Reading side-chain swaps in a minibinder for a phage head-tail adaptor

The target is the bacteriophage SPP1-type head-tail adaptor from an uncultured Caudovirales phage, possibly a single domain of it: MAVSQSATITAANTFTTPIQIIGWYNVSISRPSGVVGTLGGTTATVQRSFDNGVTWLDLKQWIVTAEEYGFEPEGSLIRVGVKTAQYVLSVNVRIGHEGGMTK

The starting design is a helical minibinder of 91 residues: SLEALSDLELVRLARGGDREAFAELMRRYYAEQAEEIERLERTDPAIQRYFERHYRRFGGPGGLSEMDDAEAMALLVRYDEELRRLLRERQ

Backbone model:
Amino acid sequence: MAVSQSATITAANTFTTPIQIIGWYNVSISRPSGVVGTLGGTTATVQRSFDNGVTWLDLKQWIVTAEEYGFEPEGSLIRVGVKTAQYVLSVNVRIGHEGGMTK
Amino acid sequence: SLEALSDLELVRLARGGDREAFAELMRRYYAEQAEEIERLERTDPAIQRYFERHYRRFGGPGGLSEMDDAEAMALLVRYDEELRRLLRERQ
């Protein structure tokens, strides 16, 4: 069962609630309209924190819609959203464990 | 601040990867009409196709980073004029 966080971002400096990720994870960046390609000038950013959310480091950015996977071997807090001064049009963002069941 | 820069200066910065300059430039084009644009994007195929074409022209390989400043500026102006036309037709 995957644990995930998502949001519709309608303002700058807005991110999903942080989620602890160890291992594979997925990121979904989409437009509320369903348009594929452009984020209308908005940049979506995935960030990680190794200090329980005190500081955040940019991991990857997108100016287009995306469905991607990443890997966090050491574990970290992860969030996805839009940084200050990088918002133009709204975006839907989601980050979650790339689901795997351990038996 | 970025608000004080000309459109051409913003284009130069955006071509260099400055995400804040790119956002400022796009806010200038979308300005007072962002809510209407987002509303139409959900239901209007011509608006949807406009944004797909914009991305293909400027956001992918062979896009904004590979144009000279004047070419990029002229094309961005033409695309903004097309968007404004589409919006006027829908009022």

The site consists mostly of target loops. On binder helix 2, Arg19 and Phe22 meet target Ile63, while Met26, Arg27 and Tyr30 cover target Gly40, Gly41 and Val88. Helix 3 faces target Arg31, Ser33, Leu89 and Ser90, and helix 4 reaches target Val35, Gly37 and Thr38.

All structures and outcomes here are computed predictions, not laboratory measurements. Every swap is in the binder, and each variant is made from and compared with the running best, initially the starting design.

Problem: If p.Tyr30Phe/p.Glu38Lys were built, would it bind better than the running best?

Solution: Probably not; it is predicted to fall short and cannot be placed reliably. Binder Tyr30, against target Gly40 and Val88, loses its hydroxyl. Binder Glu38 hydrogen-bonds to target Ser90, and lysine cannot accept such bonds and may repel nearby target Arg31.

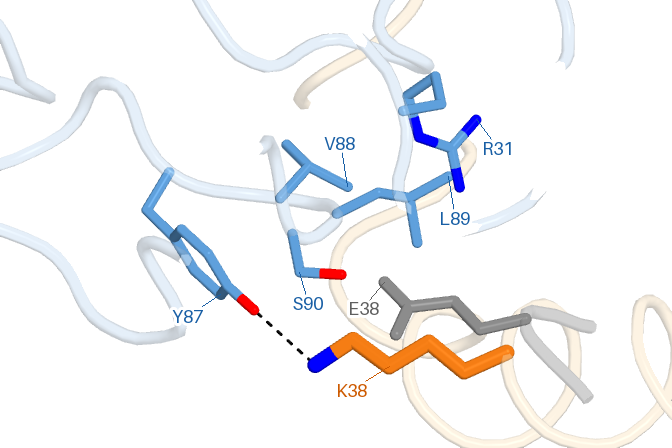
The p.Glu38Lys swap near target Arg31, Leu89 and Ser90, with the old side chain gray, the new one orange and target residues blue. Each close-up shows one of several predicted models, with close polar atoms joined by dashes; a bond that most other predictions lack is treated as absent in the text.

Problem: How would you describe the impact of p.Met26Trp/p.Glu38Tyr/p.Tyr55Ser on binding?

Solution: Negative, most likely, with an uncertain pose. Binder Met26 lies on target Gly40 and Gly41, where tryptophan may be too bulky. Tyrosine removes the charge at binder position 38, and serine may not reach target Gly37 as Tyr55 does.

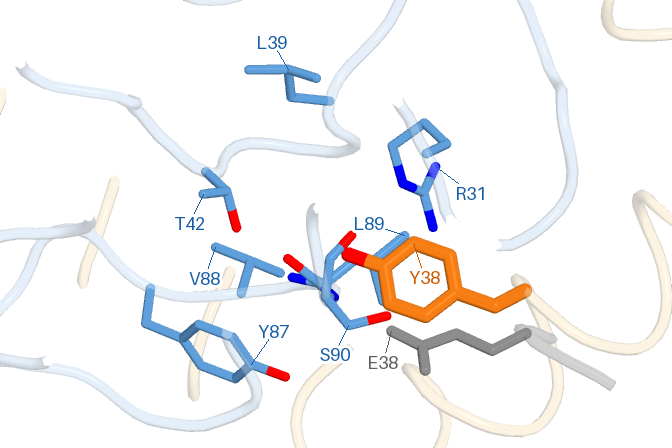
The p.Glu38Tyr swap, laid onto the earlier pose, near target Arg31, Leu89 and Ser90.

Problem: Does p.Tyr30Asn/p.Glu41Leu/p.Tyr55Phe strengthen the binder's hold?

Solution: No, predicted binding weakens, and no dependable pose emerges. Leucine cannot keep binder Glu41's salt bridge to target Arg31, asparagine offers target Val88 less surface than tyrosine, and binder position 55 loses a hydroxyl. Any could matter.

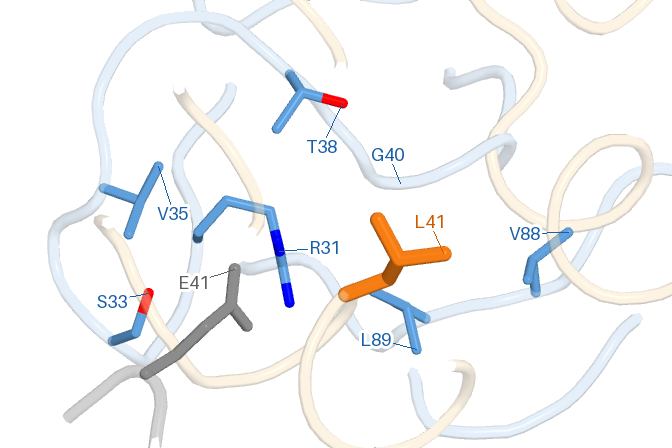
The p.Glu41Leu swap, laid onto the earlier pose, near target Arg31, Ser33 and Val35.

Problem: Quick check on p.Met26Leu/p.Tyr30Gln: gain, loss, or wash?

Solution: A predicted loss, with doubtful placement. Both original residues touch target Gly40. Glycine leaves the backbone exposed, which may suit flexible methionine and a flat ring better than branched leucine and polar glutamine.

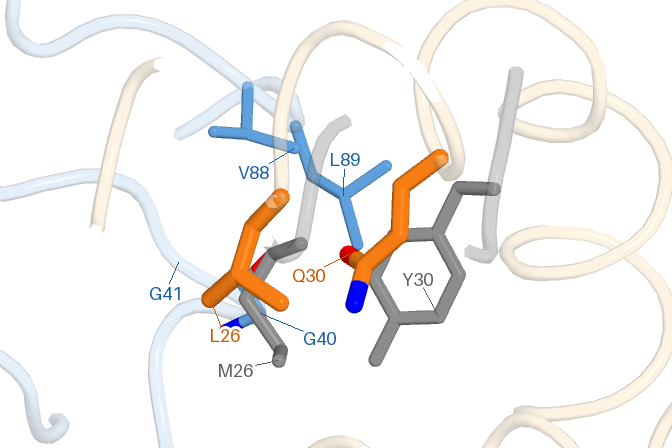
The p.Met26Leu/p.Tyr30Gln swaps near target Gly40, Gly41 and Val88.

Problem: Is p.Phe22Lys/p.Gln48Arg neutral for binding?

Solution: No, it is predicted to be detrimental, and the pose is unresolved. Binder Gln48 has no lasting target contact, so suspicion falls more on replacing Phe22, which puts a charge beside hydrophobic target Ile63.

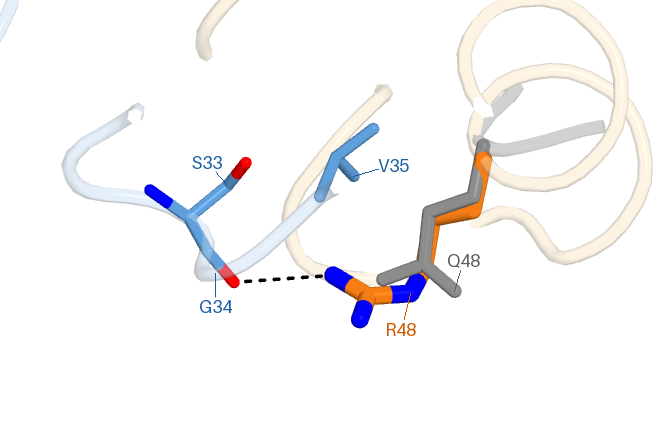
The p.Gln48Arg swap near target Ser33, Gly34 and Val35.

Problem: Would p.Arg27Asn/p.Glu41Leu/p.Arg42His beat the running best?

Solution: Probably not; it is expected to bind less well, with no trustworthy pose. The binder again gives up Glu41's salt bridge, and shorter side chains replace the arginines that reach target Val88 and Ser33.

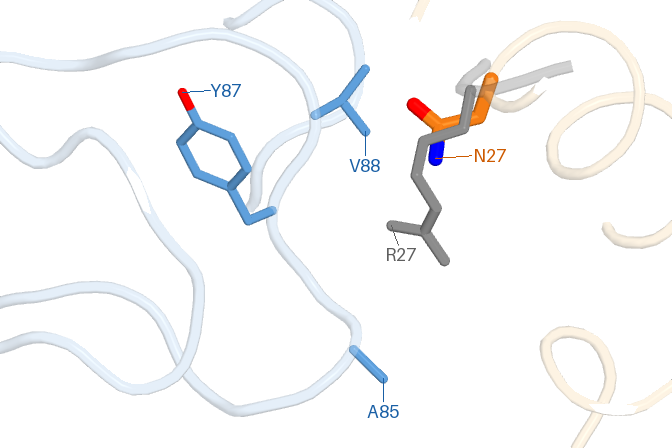
The p.Arg27Asn swap, laid onto the earlier pose, near target Ala85, Tyr87 and Val88.

Problem: What does p.Leu5Met/p.Tyr29Leu/p.Phe51Tyr do to binding?

Solution: The predicted effect is strongly positive, and this becomes the running best. Binder Tyr51 touches target Val35 and Thr38 just as phenylalanine does, and positions 5 and 29 stay off the target, so these contacts do not explain the gain. In this model, binder Glu38 also forms a salt bridge with target Arg31, and Tyr30 reaches target Leu89.

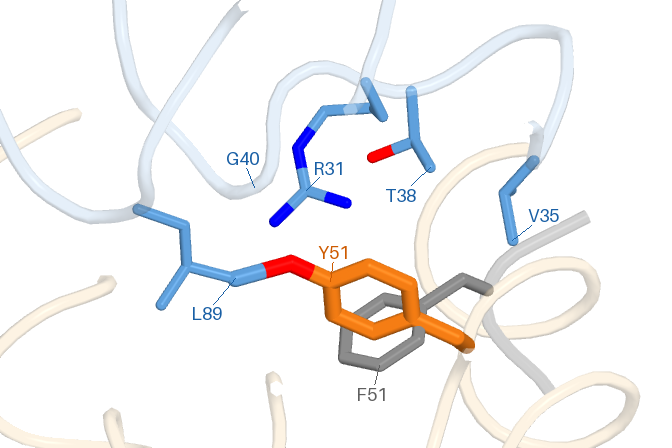
The p.Phe51Tyr swap near target Val35 and Thr38.

Problem: Does p.Phe22Met/p.Met26Phe/p.Glu38His tighten the hold?

Solution: No, predicted binding gets much weaker, and placement is unreliable. The ring and the flexible chain trade places over target Gly41, perhaps spoiling the fit. Histidine also lacks the negative charge that binder Glu38 presents to target Arg31.

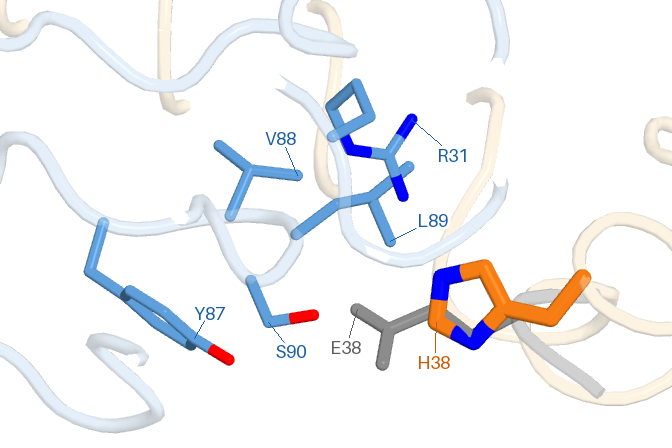
The p.Glu38His swap near target Arg31, Leu89 and Ser90.

Problem: Is p.Tyr30Phe/p.Glu38Leu a gain, a loss, or a wash?

Solution: A large predicted loss, without a settled pose. Phenylalanine keeps the ring that faces target Val88 and Leu89, whereas leucine can form neither the salt bridge to target Arg31 nor hydrogen bonds to Ser90. Losing binder Glu38 seems the likelier cause.

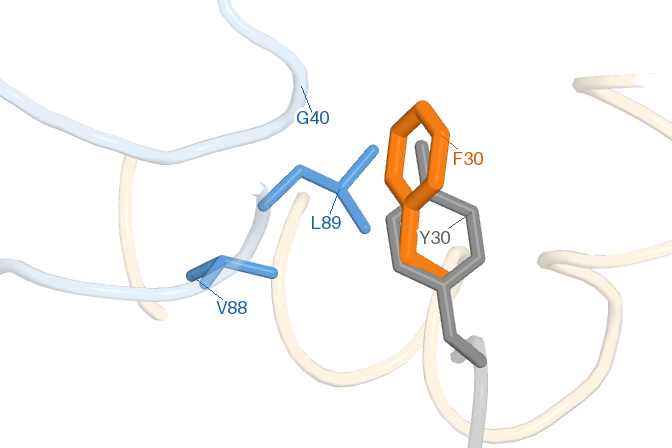
The p.Tyr30Phe swap near target Gly40, Val88 and Leu89.

Problem: Does p.Glu35Ala/p.Tyr51Gln leave binding unchanged?

Solution: No, it is predicted to be beneficial, and both swaps carry forward into the running best. Binder Gln51 keeps target Thr38 but releases Val35, while position 35 remains out of contact. Binder Glu38 now nestles against target Ser90, and Tyr55 adds target Val64. A smaller residue at 51 or helix-friendly alanine at 35 might let the helices settle better.

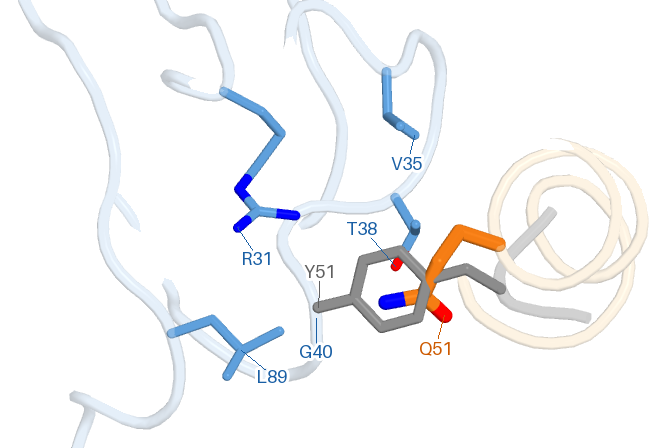
The p.Tyr51Gln swap near target Val35 and Thr38.

Problem: If built, would p.Arg15Lys/p.Arg39Glu/p.Tyr55Leu outdo the running best?

Solution: Probably not; it is predicted to fall far short, with an uncertain pose. Only binder Tyr55 touches the target, at Gly37 and Val64, and leucine has less reach. However, reversing the charge at position 39 could disturb helix 3 beside Glu38.

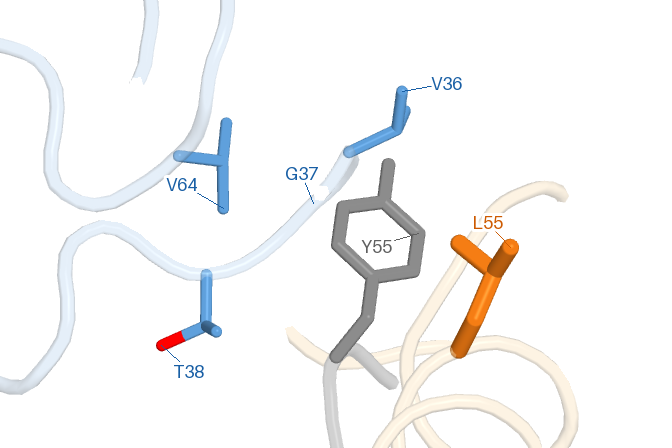
The p.Tyr55Leu swap, laid onto the earlier pose, near target Gly37 and Val64.

Problem: What impact does p.Arg15Lys/p.Ala74Glu have on binding?

Solution: Negligible, most likely, so the running best stays. Neither position, on binder helices 1 and 5, holds a steady target contact before or after. This suggests Lys15 is not the main cause of the previous loss.

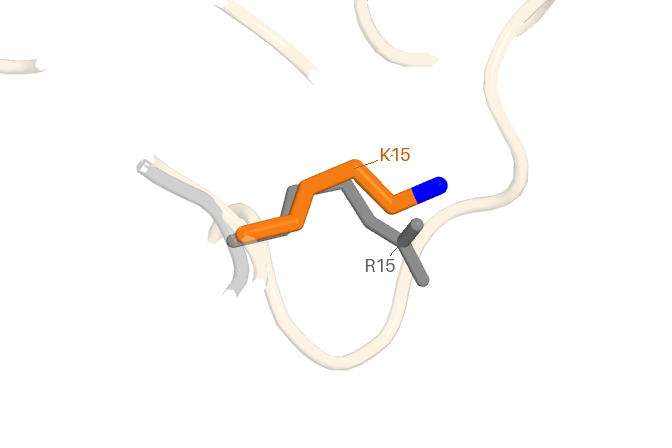
The p.Arg15Lys swap, with no target residue close enough to draw.

Problem: Does p.Ala31Arg/p.Ala74Glu strengthen binding?

Solution: No, it is predicted to weaken it. The new arginine in a binder loop only grazes target Val88, and Glu74 stays clear. Binder Arg27 gains target Gly41 and Gln86, but binder Arg19 loses target Thr43 and Gln86, and Glu20 loses target Ala85. Helix 2 may be shifting unfavorably.

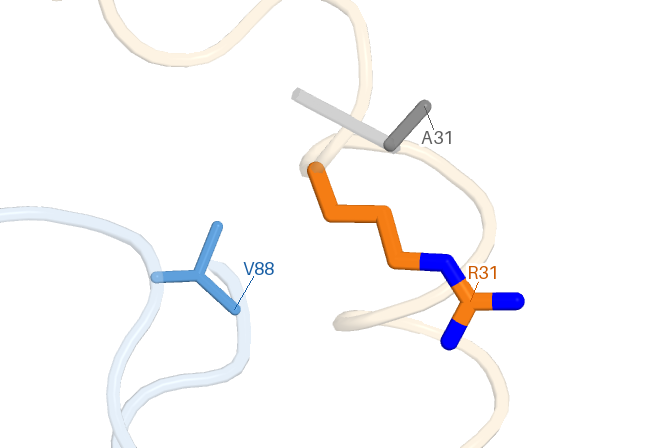
The p.Ala31Arg swap near target Val88, with the old binder laid onto the new pose.

Problem: Gain, loss, or wash for p.Ala31Arg/p.Tyr55Leu/p.Leu64Val?

Solution: A predicted wash, so nothing carries forward. Binder positions 31 and 64 make no steady contact, and Leu55 merely brushes target Gly37 and Val64. Binder Gln51 loses target Thr38, while Glu20 gains target Gln86. Arginine at 31 and leucine at 55 thus appear tolerable here, which casts more suspicion on p.Arg39Glu in the earlier variant.

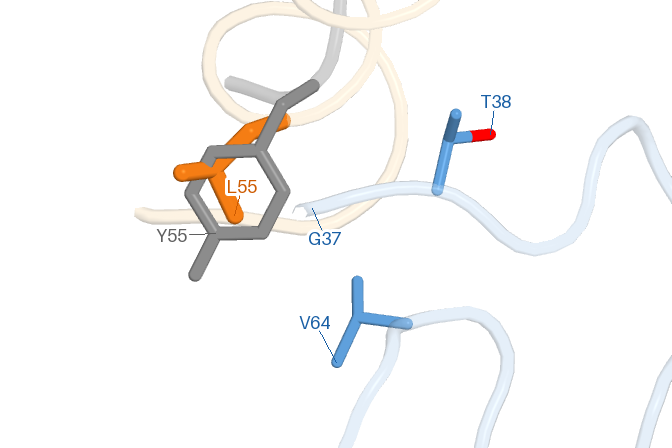
The p.Tyr55Leu swap near target Gly37, Thr38 and Val64.

Problem: Is p.Glu38Ile/p.Tyr55Ser a neutral change?

Solution: No, it is predicted to be highly detrimental. Binder Ile38 still touches target Leu89, but the bonds to target Arg31 and Ser90 vanish. Binder Ser55 only skims target Val36, and Gln51 leaves target Thr38. Hydrophobic contact seems a poor substitute for glutamate's polar bonds, though the serine may share the blame.

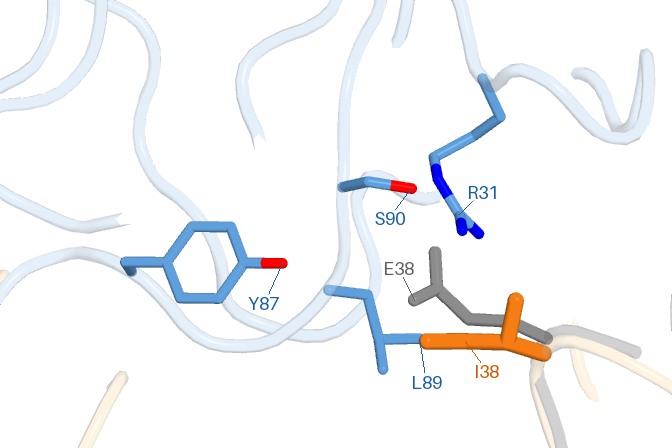
The p.Glu38Ile swap near target Arg31, Leu89 and Ser90.

Problem: Would p.Gln51Met/p.Glu52Ala bind better than the running best?

Solution: Probably not; it is predicted to fall far short. Binder Met51 keeps target Thr38 and Ala52 just grazes target Val35, so local contacts explain little. Farther away, binder Arg27 gains a hydrogen bond to target Gly41's backbone and Ala34 meets target Val88, but binder Arg19 loses target Thr43, Ile63 and Gln86. The binder may be tilting.

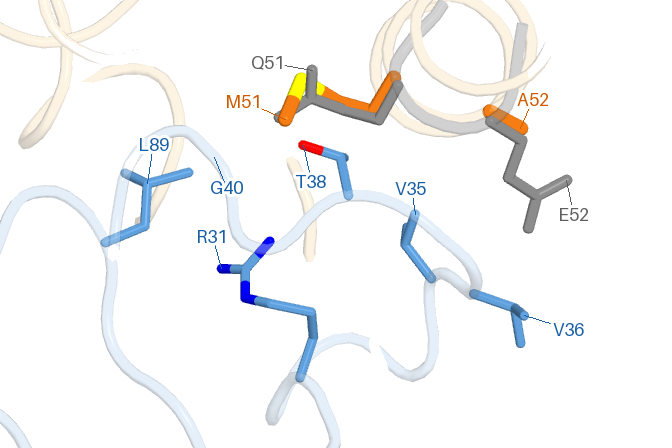
The p.Gln51Met/p.Glu52Ala swaps near target Val35 and Thr38.

The overall best is p.Leu5Met/p.Tyr29Leu/p.Glu35Ala/p.Phe51Gln, with a confidently modelled interface and far better predicted binding than the start: SLEAMSDLELVRLARGGDREAFAELMRRLYAEQAAEIERLERTDPAIQRYQERHYRRFGGPGGLSEMDDAEAMALLVRYDEELRRLLRERQ

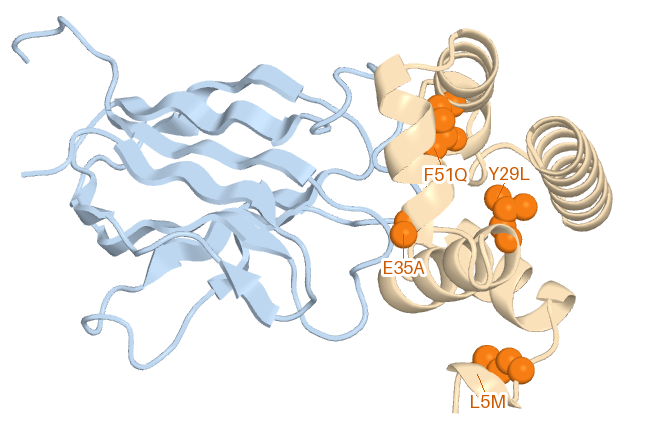
The final complex, with the target pale blue, the binder pale orange and side chains that differ from the start as orange spheres.

What does this target want? No swap is tested alone, so the lessons are inferences. The predictions favor glutamate at binder positions 38 and 41, both pairing with target Arg31 and hydrogen-bonding to target Ser90 and Ser33, respectively. Every variant replacing either fares worse.

On binder helix 2, they favor aromatic Phe22, flexible Met26 and aromatic Tyr30 over the surface formed by target Gly40, Gly41, Ile63, Val88 and Leu89. Long arginines complete it, with binder Arg19 reaching target Thr43, Ile63 and Gln86, and Arg27 hydrogen-bonding to target Tyr87's backbone. On helix 4, the best design sets polar Gln51 against target Thr38 and Tyr55 against target Gly37 and Val64, though leucine can be tolerated at 55.

The predictions argue against removing the interface glutamates, putting a charge at binder position 22, shrinking position 55 to serine, or gaining contacts at Arg19's expense. They also urge care with binder Arg39 and Glu52, since residues with no steady target contact may still shape the fit.